Researcher: A loop tryptophan, right beside a second tryptophan, marks this site on a DUF362 domain-containing protein. We have a minibinder to edit against it.

Target: MIHRSHAKSAGPRQVWTGQGTRLRWHVIRCRNMKKNLRTCARCGLKSNLEDEAVANVGLVKSSDHYAAVRSALDLIKDDVTIPADLPVLVKPNMVSPDISLTATPVDAVRATLDFLQDLGVKKFIVGEGSAETADTMGGFERFGYLPLQDSYDIEFRDLNKDEPVELEALDANYEPITIRLAKSYFTSYVVSVSRMKTHNNAVVTLSIKNCAIGSILNPDRSTVSHDPGPINLSLVRLNRAAPPQLAVIDGVVGMEGNGPVDGTAISSGVALAGTNSIAVDRVGAEVMGFDTRSIGYLTYLSQMTGLTRDDINVIGEDPTQCVTRFKAHDDVLWQFGWWIKDWESYVDKSAVLDPAFRPDLSATPAD

Starting binder: MKVEIVQVIGNVYLVTLDVEEDDEIKEIVVFINKEDGDYKVIMAWDADTVDEYELTDEELEKIIEVIES

Here is the predicted structure of the unmutated complex.
Amino acid sequence: MIHRSHAKSAGPRQVWTGQGTRLRWHVIRCRNMKKNLRTCARCGLKSNLEDEAVANVGLVKSSDHYAAVRSALDLIKDDVTIPADLPVLVKPNMVSPDISLTATPVDAVRATLDFLQDLGVKKFIVGEGSAETADTMGGFERFGYLPLQDSYDIEFRDLNKDEPVELEALDANYEPITIRLAKSYFTSYVVSVSRMKTHNNAVVTLSIKNCAIGSILNPDRSTVSHDPGPINLSLVRLNRAAPPQLAVIDGVVGMEGNGPVDGTAISSGVALAGTNSIAVDRVGAEVMGFDTRSIGYLTYLSQMTGLTRDDINVIGEDPTQCVTRFKAHDDVLWQFGWWIKDWESYVDKSAVLDPAFRPDLSATPAD
Amino acid sequence: MKVEIVQVIGNVYLVTLDVEEDDEIKEIVVFINKEDGDYKVIMAWDADTVDEYELTDEELEKIIEVIES
């Protein structure tokens, strides 16, 4: 079965896409004996099942934003390790500083801060760069975030004014363009706290899109193509460079239809949390009623990391019992045109910024 | 050959197709649009590799049969 594709330019995969010899696969997918793959039926080539990574996603159903988010985080608390020497950046949504439904509810942020504080975090950066105007700080005030300073040691930061870090995204012709991202995102332990929403170019806005696109400085956001082909690949490139380390999705009240700005409220009654943002976003999309294979950046990232649905362990509610079907964006048919032949050639590992701008997230916490 | 409709939004069906190849089962993801009685494949790819998959006429007929059932 599975060793190695190649030649996607080759004809049908009867080739050696690993075809060849797949057989030895009955164990063959099990060719490395240190790797007892799910033998036989898809049980072959991979390593033994005990060694397969499991991505835990906490899923809670509740009508209360604070309780839902706090409970979802508590379900995965044993997965969370925060290096003692890194600043903690809590990144909510705030697409427009004037429209509260575009923003993460303050109670979701408060629940996240309480959870992190119980883990020993004492100082927080709450940072966002609003996409629509320069008035990010006004949005923190209007949406009720500023009073959190009475209870937590918070620095509110307008990420649009941060020092830049340069990465490459794609334009409408799939050509690399240099864009500027907020440096704080690369020097911090990043906690994405997003509101569950549909989107006008990638089907959904969840934890990955919140951070990947949300870290881009204005006005550079408009230079990134928003066409479904390039945007999904740009999300892959940006997320590989700087994934959030902890993801929270507040879907107690989400936005359906023409998100991320012009949609309408929907009471989905769920919240999700996990340290694997791809897994969190996949379960998030499932409970919105979208098949994640229809979402380009999740499909590509899942393939690149080898994350299968069987690798995702949902803790708490059964996701099949939590589905509230979000009305898709009016342009969703256009958004389904994200797939492109030879897509790997657009994700160039050599174009990754110097790792010296990334904190070492594998470091053992001080204590 | 197993075909399952997994998502329908507007006129677009997301369908999975299990294909037997060299003693293995290969899952193909297919986006197909139905409009005015006509079917147009938007795209099809291997679920594991995300590589392009070219549907045969027989495979397409089966997919349409399931959509119409």
């Amino acid at each position: 079965m599975i060793h190695r594709s190649h030649a996607k330019s080759a004809g049908p995969r009867q080739v050696w896409t690993g075809q060849g010899t797949r057989l030895r696969w009955h164990v063959i997918r099990c060719r490395n004996m240190k790797k007892n793959l799910r033998t036989c039926a898809r049980c072959g080539l991979k390593s033994n099942l005990e060694d397969e990574a499991v991505a835990n996603v906490g899923l809670v159903k509740s009508s209360d934003h604070y309780a839902a988010v706090r409970s979802a985080l508590d379900l995965i608390k044993d997965d969370v390790t925060i290096p003692a020497d890194l600043p903690v950046l809590v990144k909510p949504n705030m697409v427009s500083p004037d429209i509260s439904l575009t923003a993460t509810p303050v109670d979701a942020v408060r629940a996240t801060l309480d959870f992190l504080q119980d883990l020993g975090v004492k100082k927080f950066i709450v940072g966002e760069g609003s996409a629509e105007t320069a008035d990010t700080m006004g949005g923190f005030e209007r949406f009720g975030y500023l009073p959190l300073q009475d209870s937590y040691d918070i620095e509110f930061r307008d990420l649009n004014k941060d020092e830049p870090v340069e990465l490459e995204a794609l334009d409408a012709n799939y050509e690399p363009i240099t864009i500027r991202l907020a440096k704080s995102y690369f020097t911090s332990y990043v906690v994405s706290v997003s509101r569950m929403k549909t989107h006008n170019n990638a089907v959904v806005t969840l934890s990955i899109k919140n951070c990947a696109i949300g870290s881009i400085l204005n006005p550079d956001r408009s230079t990134v193509s928003h066409d479904p082909g390039p945007i999904n690949l740009s999300l892959v490139r940006l997320n590989r460079a700087a994934p959030p380390q902890l993801a929270v999705i507040d879907g107690v009240v989400g936005m359906e239809g023409n998100g991320p700005v012009d949609g309408t409220a929907i009471s989905s009654g769920v919240a999700l949390a996990g340290t694997n943002s791809i897994a969190v976003d996949r379960v998030g999309a499932e409970v919105m009623g979208f098949d994640t294979r229809s979402i380009g950046y999740l499909t590509y990232l899942s393939q690149m990391t080898g994350l299968t649905r069987d690798d995702i362990n949902v803790i708490g509610e059964d996701p099949t019992q939590c589905v509230t079907r979000f009305k898709a964006h009016d342009d969703v048919l256009w958004q389904f045109g994200w797939w492109i032949k030879d897509w790997e050639s657009y994700v160039d590992k050599s174009a990754v910024l110097d790792p010296a701008f990334r904190p070492d997230l594998s470091a053992t916490p001080a204590d | 050959m197993k075909v399952e409709i997994v998502q329908v939004i507007g006129n677009v069906y997301l369908v999975t197709l299990d294909v037997e190849e060299d003693d293995e089962i290969k899952e193909i993801v297919v986006f197909i649009n139905k409009e005015d009685g006509d079917y147009k494949v938007i795209m099809a790819w291997d679920a594991d590799t995300v590589d392009e998959y070219e549907l045969t006429d027989e495979e397409l007929e089966k997919i349409i049969e399931v959509i119409e059932s």

How do they meet?

Modeller: Nothing here is measured; every structure and every effect on binding is a prediction. Residues numbered above 69 are always the target's. The binder's strands lie against D291, R293, S294, L333 and F336, while its W45 and the following loop meet that tryptophan, W339. Each variant is compared with the template, the best design so far.

Researcher: True or false: F31W, on the binder's third strand, binds less tightly than the template.

Modeller: True, it is predicted to bind far less tightly. Tryptophan rests against S294 and F336 as phenylalanine does, but the binder shifts, and its Q7 loses packing on D291 and a hydrogen bond to S294. The larger ring probably fits poorly.

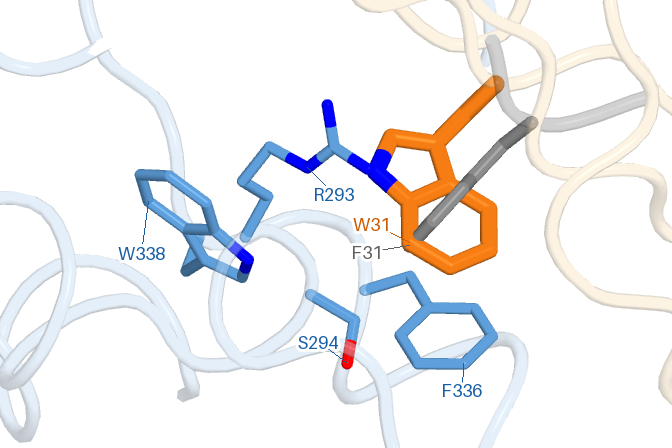
F31W near the target's S294 and F336, with the old side chain gray, the new one orange and target residues blue. Only one of the repeated predictions is pictured each time, with dashes for its possible hydrogen bonds; the text follows the consensus of the predictions, so the two can differ.

Researcher: Would E24N with F31Y count as affinity maturation?

Modeller: No, predicted affinity erodes sharply. Binder position 24 has no lasting contact either way. Tyrosine keeps the ring's partners, but the binder moves and Q7's bond to S294 goes. The added hydroxyl is a suspect, though the edits can't be separated.

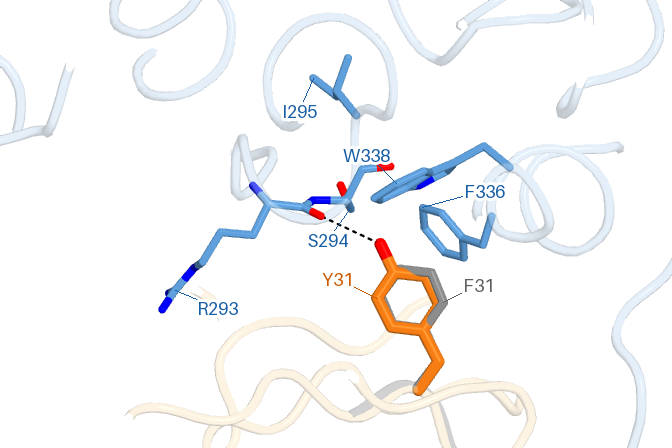
F31Y near the target's R293, S294 and F336, with the old binder overlaid on the new pose.

Researcher: Your verdict on L14A, in the second strand: help, hindrance or neither?

Modeller: A large hindrance, as modelled. Leucine lies against D291; with alanine, the binder has no reliable placement. That suggests leucine's nonpolar bulk helps seat the sheet.

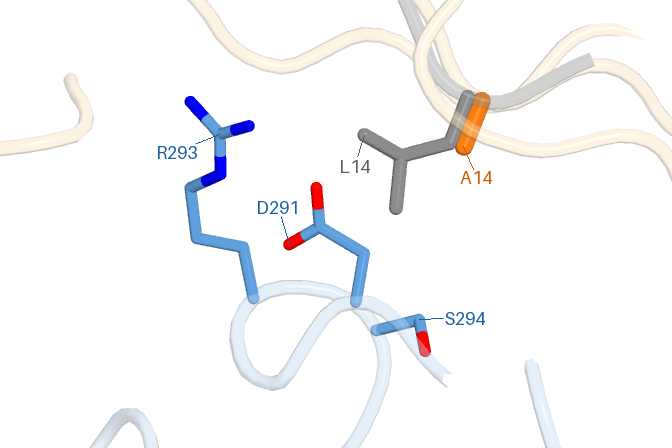
L14A beside the target's D291, R293 and S294.

Researcher: Is T16R with F31R favourable?

Modeller: No, it is predicted to be very unfavourable. Binder position 16 only grazes R293 before and after. The arginine at 31 keeps the old packing partners and hydrogen-bonds to S294. The shifted binder gains contacts with R293 and Q303, but Q7 lets go of D291 and W45 leaves W339. Adding positive charge near R293 may be costly.

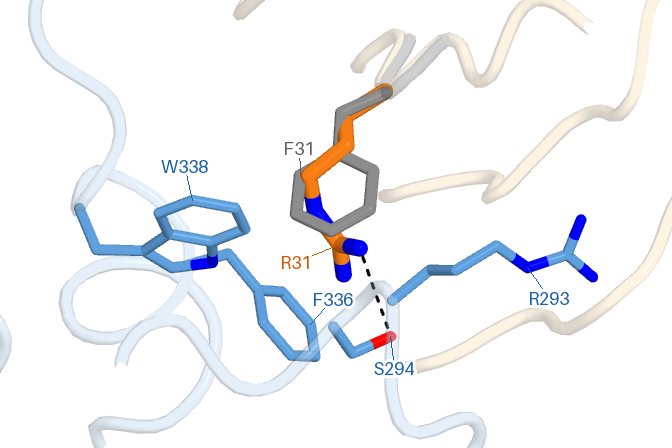
F31R among the target's R293, S294, F336 and W338.

Researcher: Assume D48M enters the loop after W45. Is binding predicted to drop?

Modeller: No, it should stay about level. Aspartate merely brushes Q303. Methionine reaches the target's N32 as the binder shifts, while Q7's bond to S294 disappears. The changes may cancel, and the template stays.

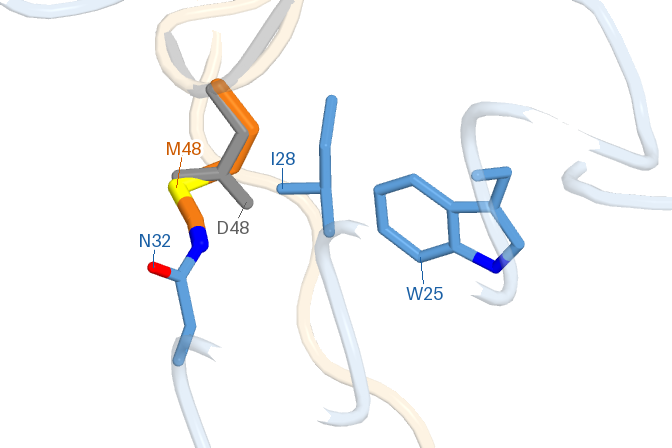
D48M near the target's W25, I28 and N32, with the old binder overlaid on the new pose.

Researcher: Does V12I, in the second strand, lose affinity?

Modeller: Yes, predicted affinity is lost. Both side chains touch L333 and F336, but the binder moves and Q7 stops packing on D291. The extra carbon may crowd a spot that valine already fills.

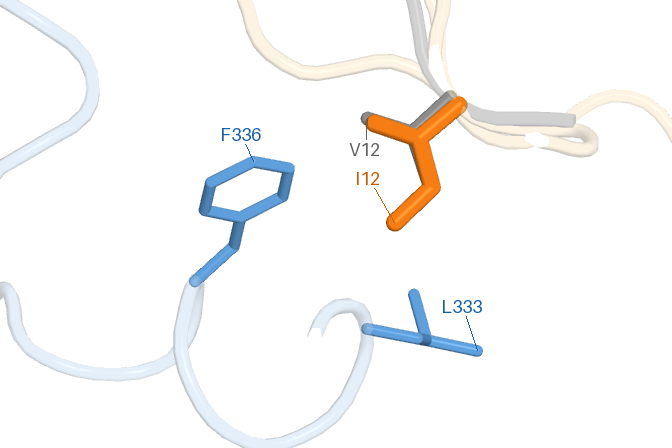
V12I against the target's L333 and F336.

Researcher: True or false: the loop edit D51E weakens binding.

Modeller: False; computed binding is roughly equal. The pose adjusts, but either acid sits near E344, so the like-charge pairing remains. The template is unchanged.

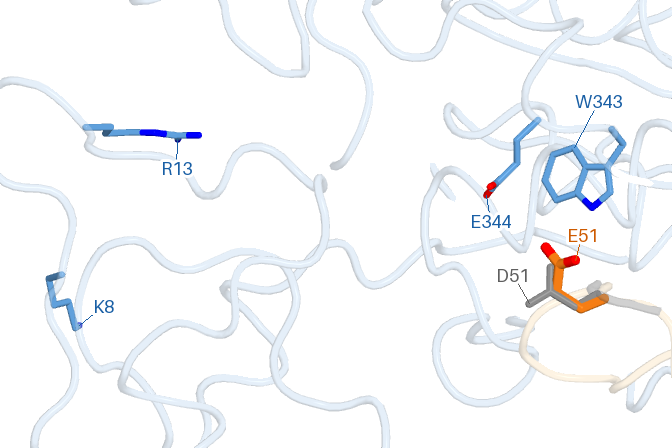
D51E near the target's W343 and E344.

Researcher: Would G10R, in the turn between the first two strands, mature affinity?

Modeller: Yes, predicted affinity improves. Glycine has no steady partner. Arginine hydrogen-bonds to the backbone of H329 and D330 and lies along D330, V332 and L333. Its long, positively tipped chain plausibly suits backbone oxygens beside a nonpolar patch. As the binder shifts, L14 gains R293, though Q7's bond to S294 goes. This variant becomes the template.

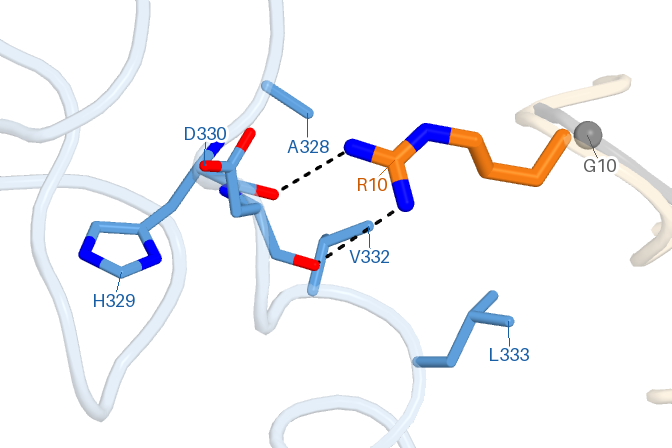
G10R beside the target's H329, D330, V332 and L333.

Researcher: What is the verdict on V12I with K26Y?

Modeller: A predicted hindrance. Isoleucine again keeps L333 and F336, and tyrosine reaches the target's H6 and R31, where lysine had no regular contact. Q7 regains S294, but the binder's E52 loses a salt bridge that the template makes with K341. V12I's earlier result makes it the likelier cause.

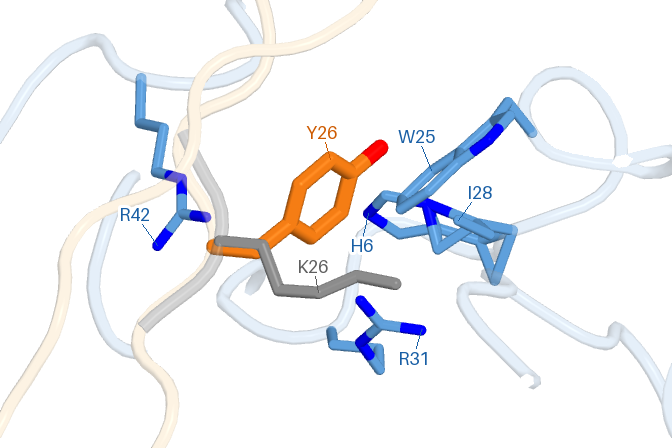
K26Y near the target's H6 and R31, with the old binder overlaid on the new pose.

Researcher: Is E24D with F31Y a favourable change?

Modeller: No, it is modelled as unfavourable. Aspartate picks up the target's R31, and tyrosine stays on S294 and F336. However, the binder shifts, pulling its R10 off L333 and L14 off R293. Those losses may outweigh the peripheral gain.

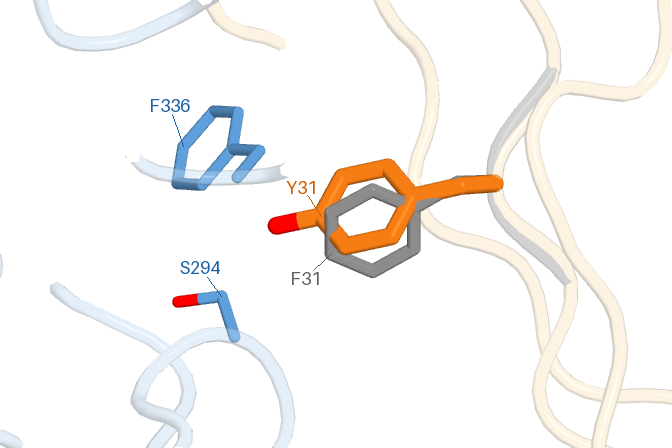
F31Y against the target's S294 and F336, with the old binder overlaid on the new pose.

Researcher: Suppose we introduce V6K, on the first strand, with F31Y. Does binding drop?

Modeller: Yes, it is predicted to drop. Valine only skims D291 and R293 in this template; lysine puts a positive charge near R293, probably causing repulsion. Tyrosine keeps the ring's contacts, but E52's salt bridge goes. Every F31Y variant so far fares worse, though none tests it alone.

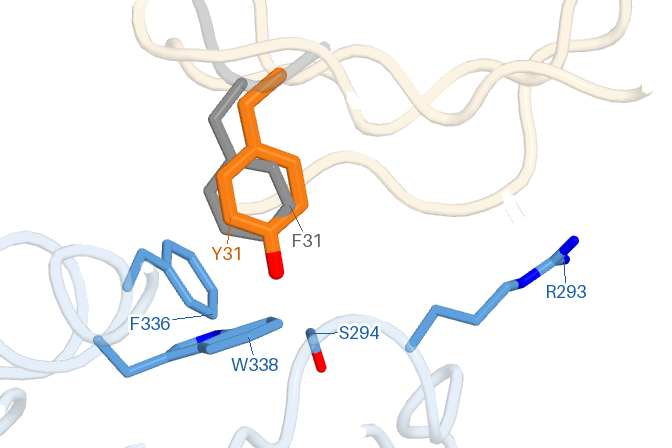
F31Y among the target's R293, S294, F336 and W338.

Researcher: Does I9L, also on the first strand, lose affinity when paired with D51Q?

Modeller: Yes, the pair is expected to lose affinity. Leucine keeps isoleucine's partners, F290 and F336, and glutamine replaces the like-charge pairing with a hydrogen bond to E344. That looks attractive, yet L14 slips off R293 and S294, and E52's salt bridge breaks. Either edit could drive the shift.

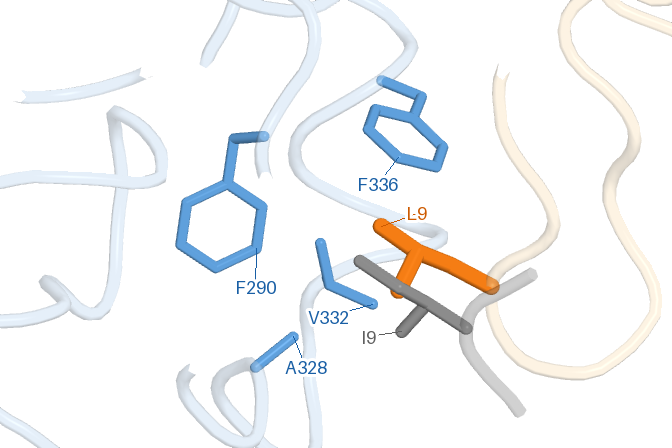
I9L near the target's F290, V332 and F336.

Researcher: True or false: N33H with E61D binds less tightly than the template.

Modeller: False; it is predicted to bind more tightly. On the third strand, asparagine has no consistent contact, whereas histidine's flat ring settles on L333. Position 61, in the binder's helix, stays out of contact. V6 gains packing on D291 and E52 on K341, while R10 and V12 leave L333 and V29 leaves R293. Histidine is the more obvious contributor, but isn't tested alone. Both edits join the template.

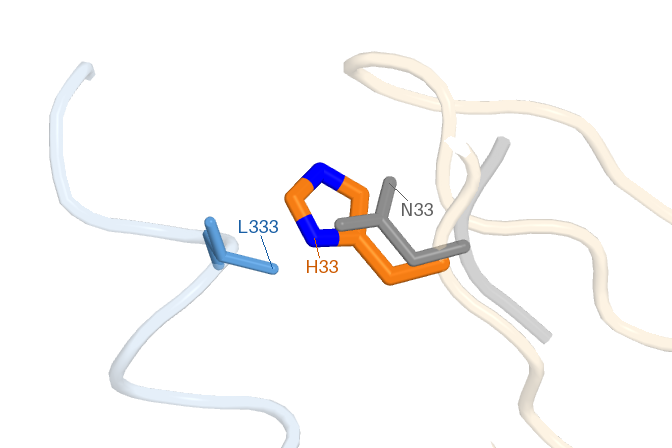
N33H beside the target's L333.

Researcher: Would L14N with H33R be affinity-maturing?

Modeller: No, computed affinity erodes. Asparagine hydrogen-bonds to D291 but gives up leucine's packing on D291, R293 and S294, and arginine hardly reaches L333. R10 and V12 return to L333 and Q7 bonds to G289's backbone, apparently without compensating. As with L14A, leucine's bulk seems to matter, though H33R may contribute.

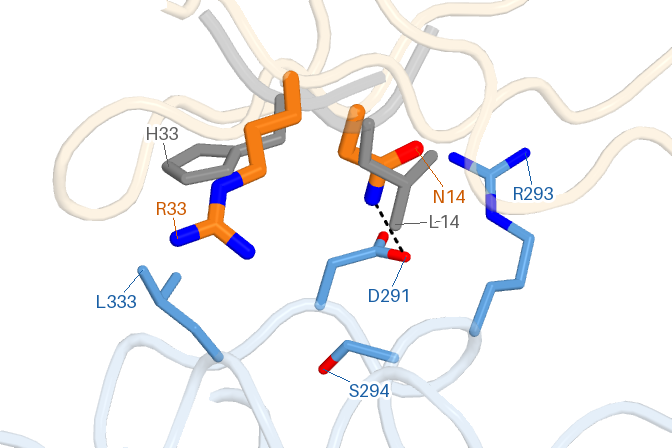
L14N and H33R near the target's D291, R293, S294 and L333.

Researcher: And D51P: help, hindrance or neither?

Modeller: A major hindrance in the prediction. Proline removes the charge near E344 and just grazes W339. V29 regains R293, but W45 loses R293 and T299, and V50 also leaves T299. Proline's rigid backbone probably distorts the loop.

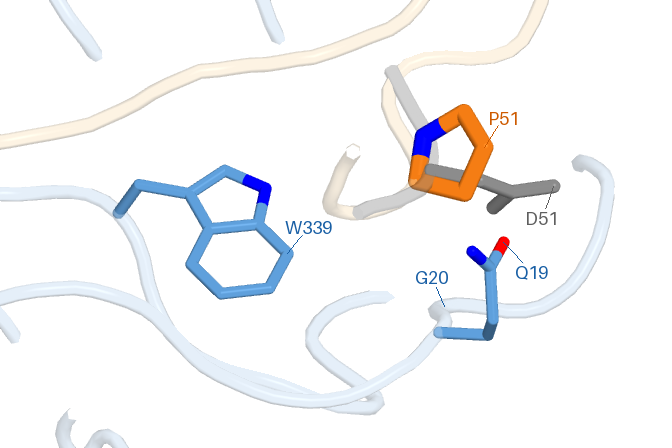
D51P near the target's W339, with the old binder overlaid on the new pose.

Researcher: Which design comes out best?

Modeller: The one carrying G10R, N33H and E61D, predicted to bind far better than the start, with a confidently modelled interface.

Final binder: MKVEIVQVIRNVYLVTLDVEEDDEIKEIVVFIHKEDGDYKVIMAWDADTVDEYELTDEELDKIIEVIES

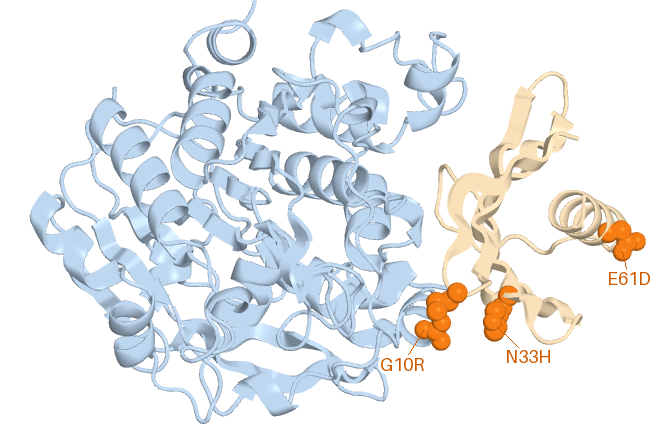
The final complex, with the target pale blue, the binder pale orange and side chains that differ from the start as orange spheres.

Researcher: So what does this target want from a binder?

Modeller: The predictions favor a closely fitted nonpolar core: the binder's I9, V12 and F31 around F336, and L14 across D291, R293 and S294. At the edge, they favor arginine at 10 reaching D330's backbone, and probably histidine at 33 on L333. The best design also keeps Q7 bonded to D291's backbone, M43 and W45 on W338 and W339, V50 against T299, Y300, Q303 and W343, and E52 paired with K341.

They disfavor enlarging 12 or 31, shrinking 14 and putting proline at 51, and, less certainly, adding positive charge near R293. Methionine at 48 and glutamate at 51 are tolerated. A new hydrogen bond does not appear to make up for unseating the core.